The target is a Clostridium protein annotated as a transcriptional regulator HTH-type FeoC domain-containing protein.

Target sequence: MLSKLLEGLEKALKNYKIKLTDNQIQSLSEILDFYSGGVIPMRTVRRELNLSMDETEDLMIYLETKGILKSAYKVYCPDKSECIREEIYDDVRDIPKAHCDKCDERCIYLKNIIVVFKVV

Starting minibinder sequence: MSKAELLKKLLIIQRLIEVAEEVGTEEQVEAVFDGYQEIMEDVYDNGNTSEETLDELISFIVDIITQ

Modelled complex:
Amino acid sequence: MLSKLLEGLEKALKNYKIKLTDNQIQSLSEILDFYSGGVIPMRTVRRELNLSMDETEDLMIYLETKGILKSAYKVYCPDKSECIREEIYDDVRDIPKAHCDKCDERCIYLKNIIVVFKVV
Amino acid sequence: MSKAELLKKLLIIQRLIEVAEEVGTEEQVEAVFDGYQEIMEDVYDNGNTSEETLDELISFIVDIITQ
Repeated sequence: MLSKLLEGLEKALKNYKIKLTDNQIQSLSEILDFYSGGVIPMRTVRRELNLSMDETEDLMIYLETKGILKSAYKVYCPDKSECIREEIYDDVRDIPKAHCDKCDERCIYLKNIIVVFKVV
Repeated sequence: MSKAELLKKLLIIQRLIEVAEEVGTEEQVEAVFDGYQEIMEDVYDNGNTSEETLDELISFIVDIITQ
């Protein structure tokens, strides 16, 4: 599985605007394998590949256009002391607009929505 | 606007909000969230992904936090 993932990454990155080193591509393949089926933290990719945040964002988006990652929307309640719900939605239209009844502040789901990337 | 461009603008907005929360006054942070809420309701409710709308939000946040 890891060798197939690495080959797929090398193929996908052949035409990418930034030439990643063999070590960076290897690290990326290991991160993707570790987070397979789940959310890959951009911070981990940034740190392990030694990229700027801007470069990391561009890379994550590029991998999404190649079908290696899929964007999704993570919703969380800002008052975590009262509400521990964190939910991930594949489509922005699936996000509930109803206010969470556990928050004593107006839980504005729209401001608590962040883009995340899932490993396909 | 392509999906890739949309995702980049959303990530930029997310990053700007994080900066505002870190370095802004309570008044600045409140202003940022009020503007964000107003514009992003249209994006999320109607699928309105116009480049102009998101660029206006980015400029709005930058203006608030760089004053």

Everything said here about structures and binding comes from computational prediction, not from measurement.

What happens when the binder's Lys3 is mutated to Arg and its Leu7 to Phe? Predicted binding is much weaker, and the variant cannot be placed reliably on the target. In the starting design, both sit on the first helix, where Lys3 forms a salt bridge with the target's Glu64 and Leu7 rests against its Ile61 and Ser71. Arginine keeps the charge, so the bulky ring is the likelier culprit, though the pair cannot be separated here.

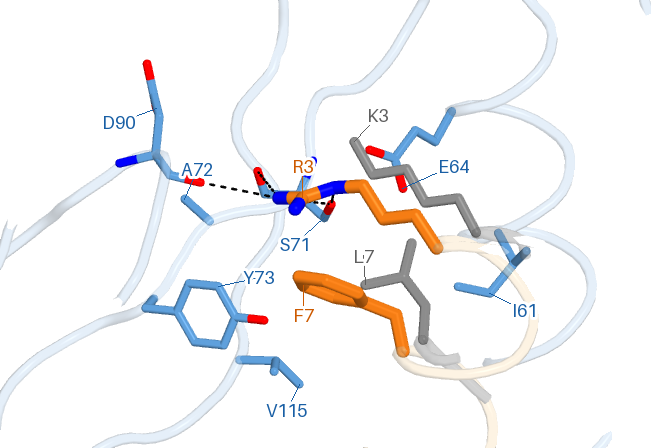
Lys3 to Arg and Leu7 to Phe near the target's Ile61, Glu64 and Ser71, with old side chains gray, new ones orange and target residues blue. Here and below, any dashes link polar atoms that lie close in one sampled model; some don't hold up in repeat predictions, and the text doesn't count them.

How does the binder fare with Tyr44 to Phe in its second helix and Thr53 to Ser in its third? The pair is predicted to stabilize the complex, and this variant becomes the current lead. Tyr44 lay against the target's Val92, Leu110 and Ile113, whereas Phe44 meets Val92, Arg93 and Lys97. Neither threonine nor serine at binder position 53 touches the target consistently, and this variant alone cannot show which mutation helps.

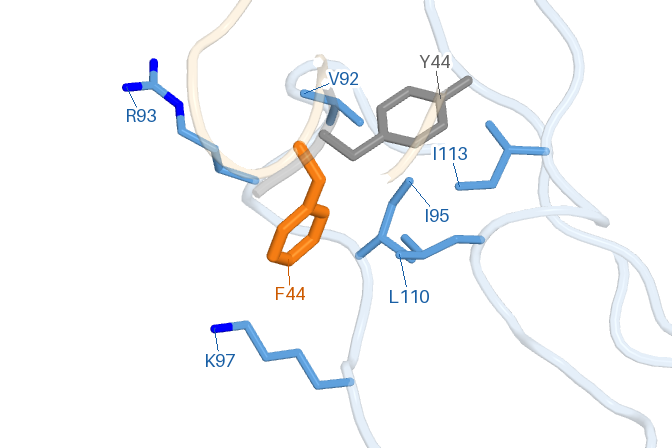
Tyr44 to Phe, with the target's Val92, Arg93, Lys97, Leu110 and Ile113.

What if the binder's Phe44 goes back to Tyr while Ser53 stays? Predicted binding is stronger again, making this the current lead. The tyrosine keeps the phenylalanine's neighbors, adds the target's Leu110 and hydrogen-bonds to the backbone of its Ile95, which may explain the advantage. Only Thr53 to Ser now separates the lead from the start, so the serine appears to be the useful part of the earlier pair. Direct contacts do not explain why.

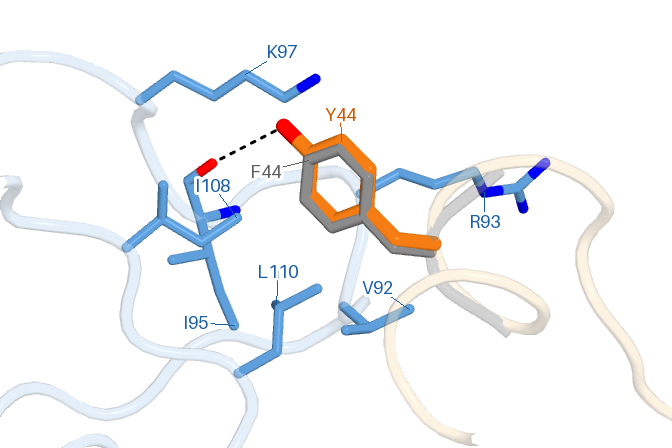
Phe44 to Tyr, with the target's Val92, Arg93, Ile95, Lys97 and Leu110.

Can the first helix take Lys8 to Arg together with Leu11 to Phe? The result is a large predicted loss. Lys8 forms salt bridges with the target's Asp54, Glu57 and Asp58, and of these arginine keeps only Asp58. Phe11 touches the same target residues as the leucine (Met42, Glu57, Ile61, Val115 and Phe117), but the binder's Leu10 and Gln14 lose their hold on the target's Val115. The larger ring may be wedging the helix away, although either mutation could contribute.

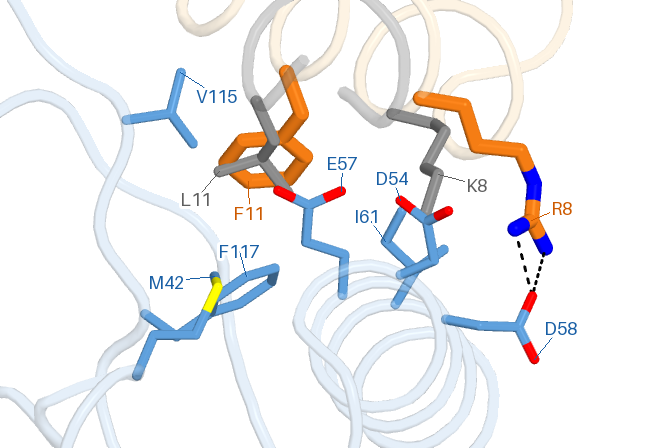
Lys8 to Arg and Leu11 to Phe, with the target's Asp54, Glu57, Asp58, Ile61 and Phe117.

What about Ala4 to Thr and Leu11 to Glu on the same helix? Together they are predicted to destabilize the complex severely, leaving no trustworthy binding arrangement. Ala4 only grazes the target's Ile61, while Leu11 sits in a largely hydrophobic patch. Glutamate would put a negative charge into that patch, beside the target's Glu57, making it the more plausible cause.

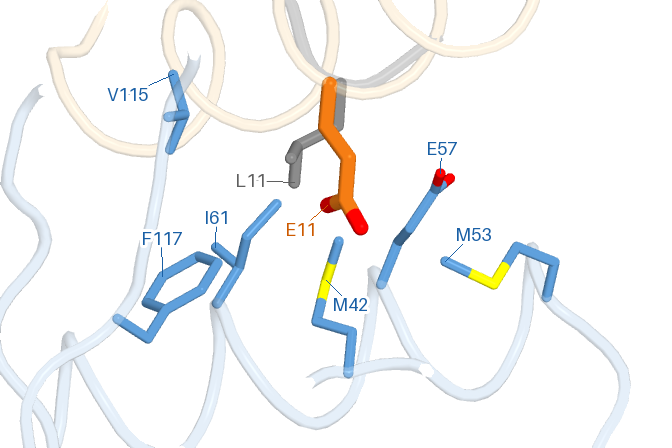
Leu11 to Glu, laid onto the earlier design's pose, with the target's Met42, Glu57, Ile61, Val115 and Phe117.

And if the binder's Lys8 to Arg is paired with Ile12 to Glu? Predicted binding is weaker. Arg8 again keeps the salt bridge to the target's Asp58 while giving up Asp54 and Glu57. Ile12 only brushed the target's Glu57, and Glu12 finds no lasting partner. The repeated pattern suggests that lysine fits this acidic cluster better, though an added negative charge nearby could also hurt.

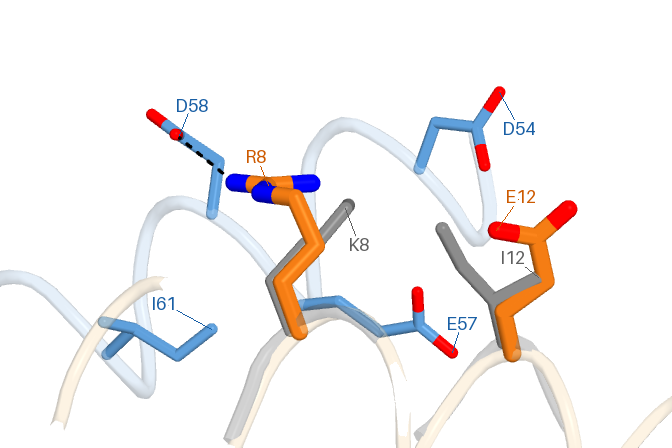
Lys8 to Arg and Ile12 to Glu, with the target's Asp54, Glu57, Asp58 and Ile61.

What comes of Arg15 to Tyr in the first helix plus Tyr44 to Asp in the second? This variant is a large predicted loss. Tyr15 still lies against the target's Met53 but cannot replace arginine's salt bridge to Glu57. The short, charged Asp44 only skims the target's Leu110, giving up the ring's contacts with Val92, Arg93, Ile95 and Lys97. With both helices losing interactions, the blame cannot be divided.

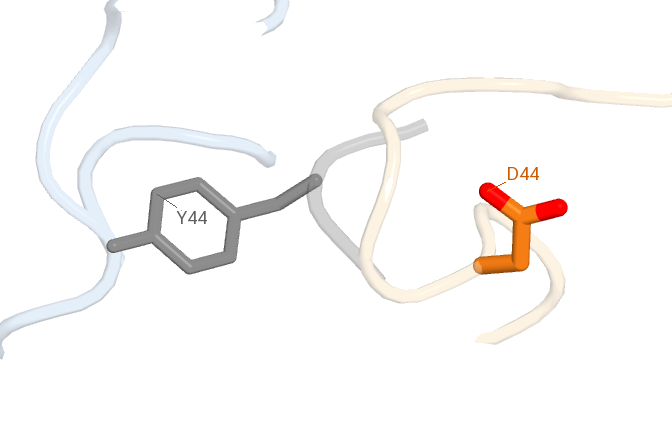
Tyr44 to Asp, with the old binder laid onto the new pose and no target residue close enough to be drawn.

Does Phe33 to Tyr, in the binder's second helix, make a difference? Predicted binding is essentially unchanged, and the current lead stays. Either ring rests against the target's Lys111, and the added hydroxyl finds no hydrogen-bond partner on the target. A few neighboring contacts shift without apparent net effect.

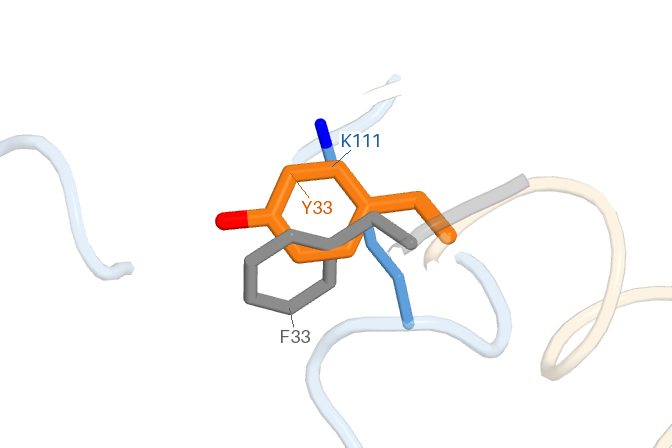
Phe33 to Tyr, beside the target's Lys111.

What does the binder's Leu11 to Ala do by itself? Predicted binding is far weaker, with no dependable placement on the target. Alanine's methyl group is probably too small to span the patch formed by the target's Met42, Ile61, Val115 and Phe117. Since no charge is introduced, this suggests that the position needs enough nonpolar bulk to fill the site.

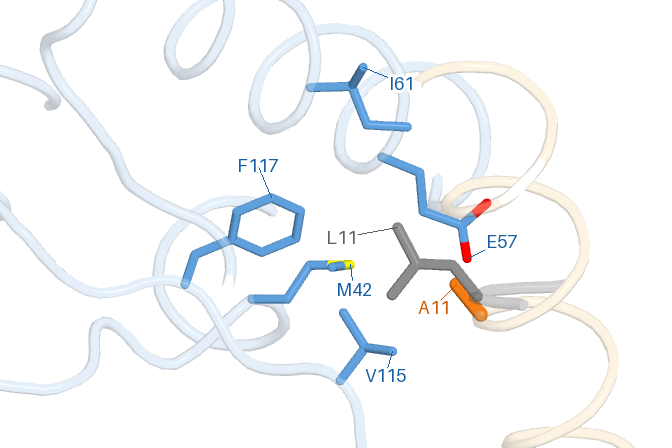
Leu11 to Ala, with the target's Met42, Glu57, Ile61, Val115 and Phe117.

How about Leu7 to Met in the first helix? The mutation is predicted to destabilize the complex. Methionine keeps leucine's contacts with the target's Ile61 and Val115 but loses Ser71, and the binder's Lys3 also loses a hydrogen bond to that serine. A flexible, unbranched side chain may fit here less snugly than leucine.

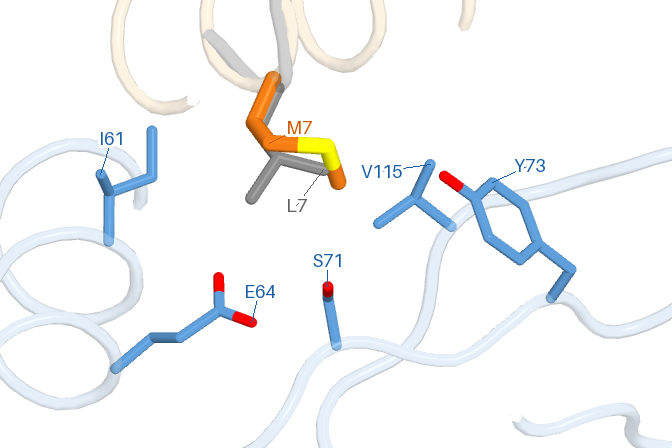
Leu7 to Met, with the target's Ile61, Ser71 and Val115.

What is the effect of the binder's Arg15 to Lys? It brings a large predicted loss, and the complex can no longer be modelled with confidence. Arg15 lies along the target's Met53 while forming a salt bridge with Glu57. Lysine has the same charge, so arginine's longer reach and broad, flat guanidinium group probably matter as well.

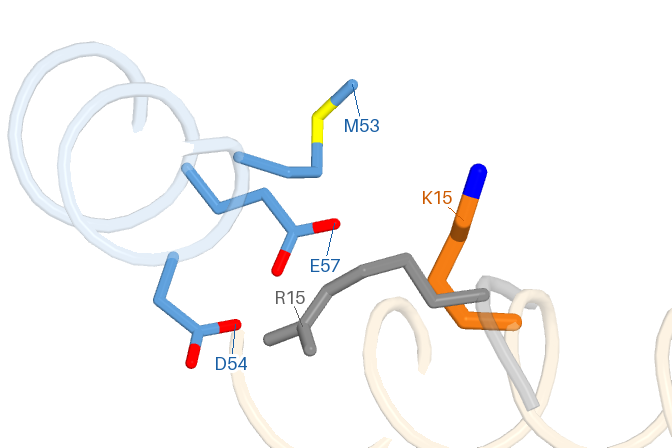
Arg15 to Lys, with the target's Met53, Asp54 and Glu57.

Where does Gln14 to Asn, also in the first helix, leave the design? Predicted binding is stronger, and this variant becomes the current lead. Asparagine gives up glutamine's packing against the target's Val115, but keeps the hydrogen bond to that residue's backbone and the contact with Ile114. Meanwhile, the binder's Tyr36 and Met40 gain contact with the target's Ile113, and Met40 also reaches Val92. The shorter amide may let the second helix settle closer, outweighing the contacts lost at the binder's Lys3 and Leu7.

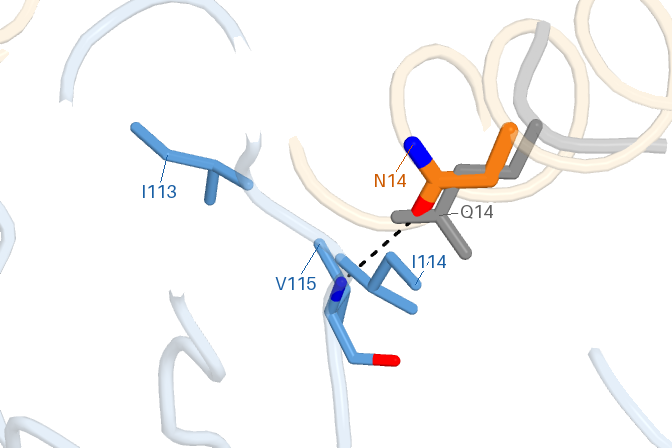
Gln14 to Asn, with the target's Ile113, Ile114 and Val115.

What follows from the binder's Leu7 to Tyr? It is predicted to destabilize the complex greatly. Tyrosine still touches the target's Ile61 and adds a hydrogen bond to Glu64, but it loses Ser71 and the binder adopts a different pose. Taken with the phenylalanine variant, this suggests that an aromatic ring is too bulky for the original arrangement.

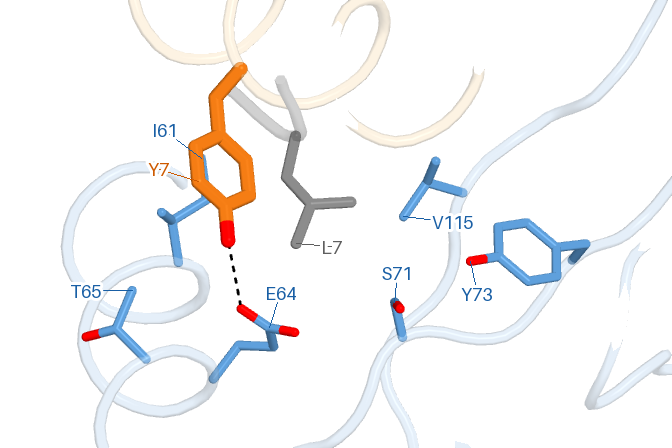
Leu7 to Tyr, with the target's Ile61, Glu64 and Ser71.

How does the binder respond to Lys8 to Tyr? Predicted binding is much weaker. Tyrosine hydrogen-bonds to the target's Asp58 and stays against Ile61, but lysine's salt bridges disappear, along with its hydrogen bond to the backbone of Asp54. A neutral ring seems a poor substitute for a flexible positive side chain among so many carboxylates.

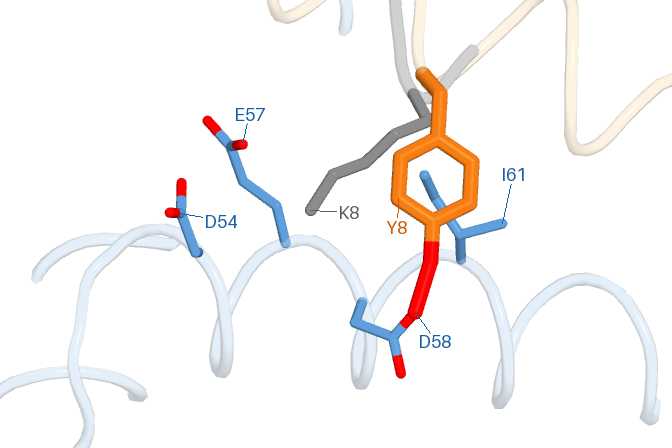
Lys8 to Tyr, with the target's Asp54, Glu57, Asp58 and Ile61.

What if the binder carries both Leu11 to Glu and Ile12 to Glu? The predicted loss is large, and no reliable pose emerges. Both new negative charges would lie near the target's Glu57, and one replaces the leucine in the hydrophobic patch. Repulsion and lost packing are likely causes, consistent with the earlier variants carrying either glutamate.

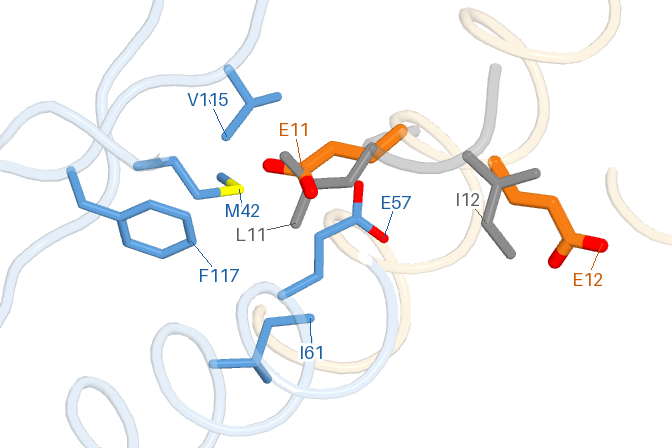
Leu11 to Glu and Ile12 to Glu, with the target's Met42, Glu57, Ile61, Val115 and Phe117.

What happens with Met40 to Ala in the binder's second helix? Predicted binding is weaker. Methionine spans the target's Val92, Leu110 and Ile113, while alanine reaches only Leu110. New contacts elsewhere do not appear to make up for the lost hydrophobic coverage.

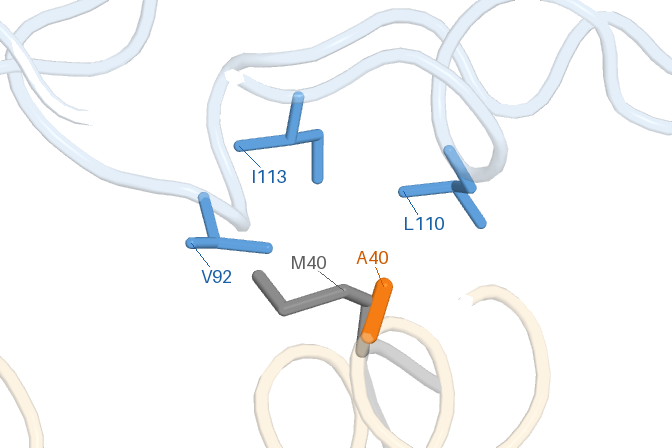
Met40 to Ala, with the target's Val92, Leu110 and Ile113.

The best design overall carries Gln14 to Asn and Thr53 to Ser. Its predicted binding is much stronger than the starting design's, and its interface is modelled with confidence.

Final sequence: MSKAELLKKLLIINRLIEVAEEVGTEEQVEAVFDGYQEIMEDVYDNGNTSEESLDELISFIVDIITQ

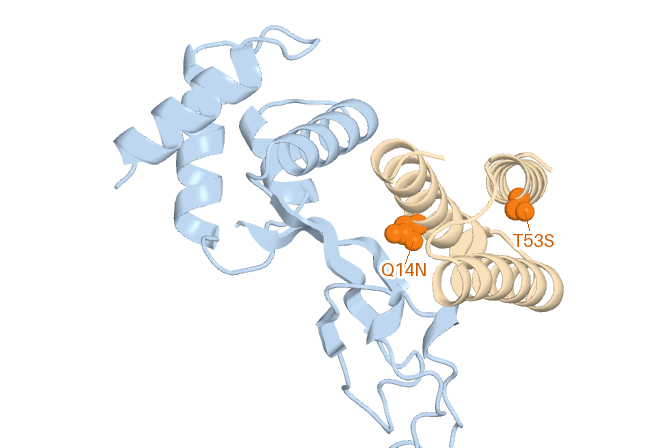
The final complex, with the target pale blue, the binder pale orange and the side chains that differ from the start as orange spheres.

For this target, the predictions favor a first helix with leucine at binder position 11, filling the patch of Met42, Ile61, Val115 and Phe117, and another at position 7, against the target's Ile61 and Ser71. Beside them, the binder's Lys8 suits the target's Asp54, Glu57 and Asp58, while its Arg15 suits Met53 and Glu57. At binder position 14, the short amide of asparagine is preferred for reaching the backbone of the target's Val115.

On the second helix, the predictions favor the long, nonpolar Met40 across the target's Val92, Leu110 and Ile113, and Tyr44 against its Val92, Arg93, Lys97 and Leu110. Binder position 33 accepts phenylalanine or tyrosine, and serine is preferred at position 53 despite having no consistent target contact.

The predictions argue against aromatic rings at binder positions 7, 8 and 11, alanine at 11 or 40, and negative charge near the target's Glu57, though some of this evidence comes from paired mutations. Even swapping lysine and arginine calls for caution, since each charged site appears to need a particular shape as well.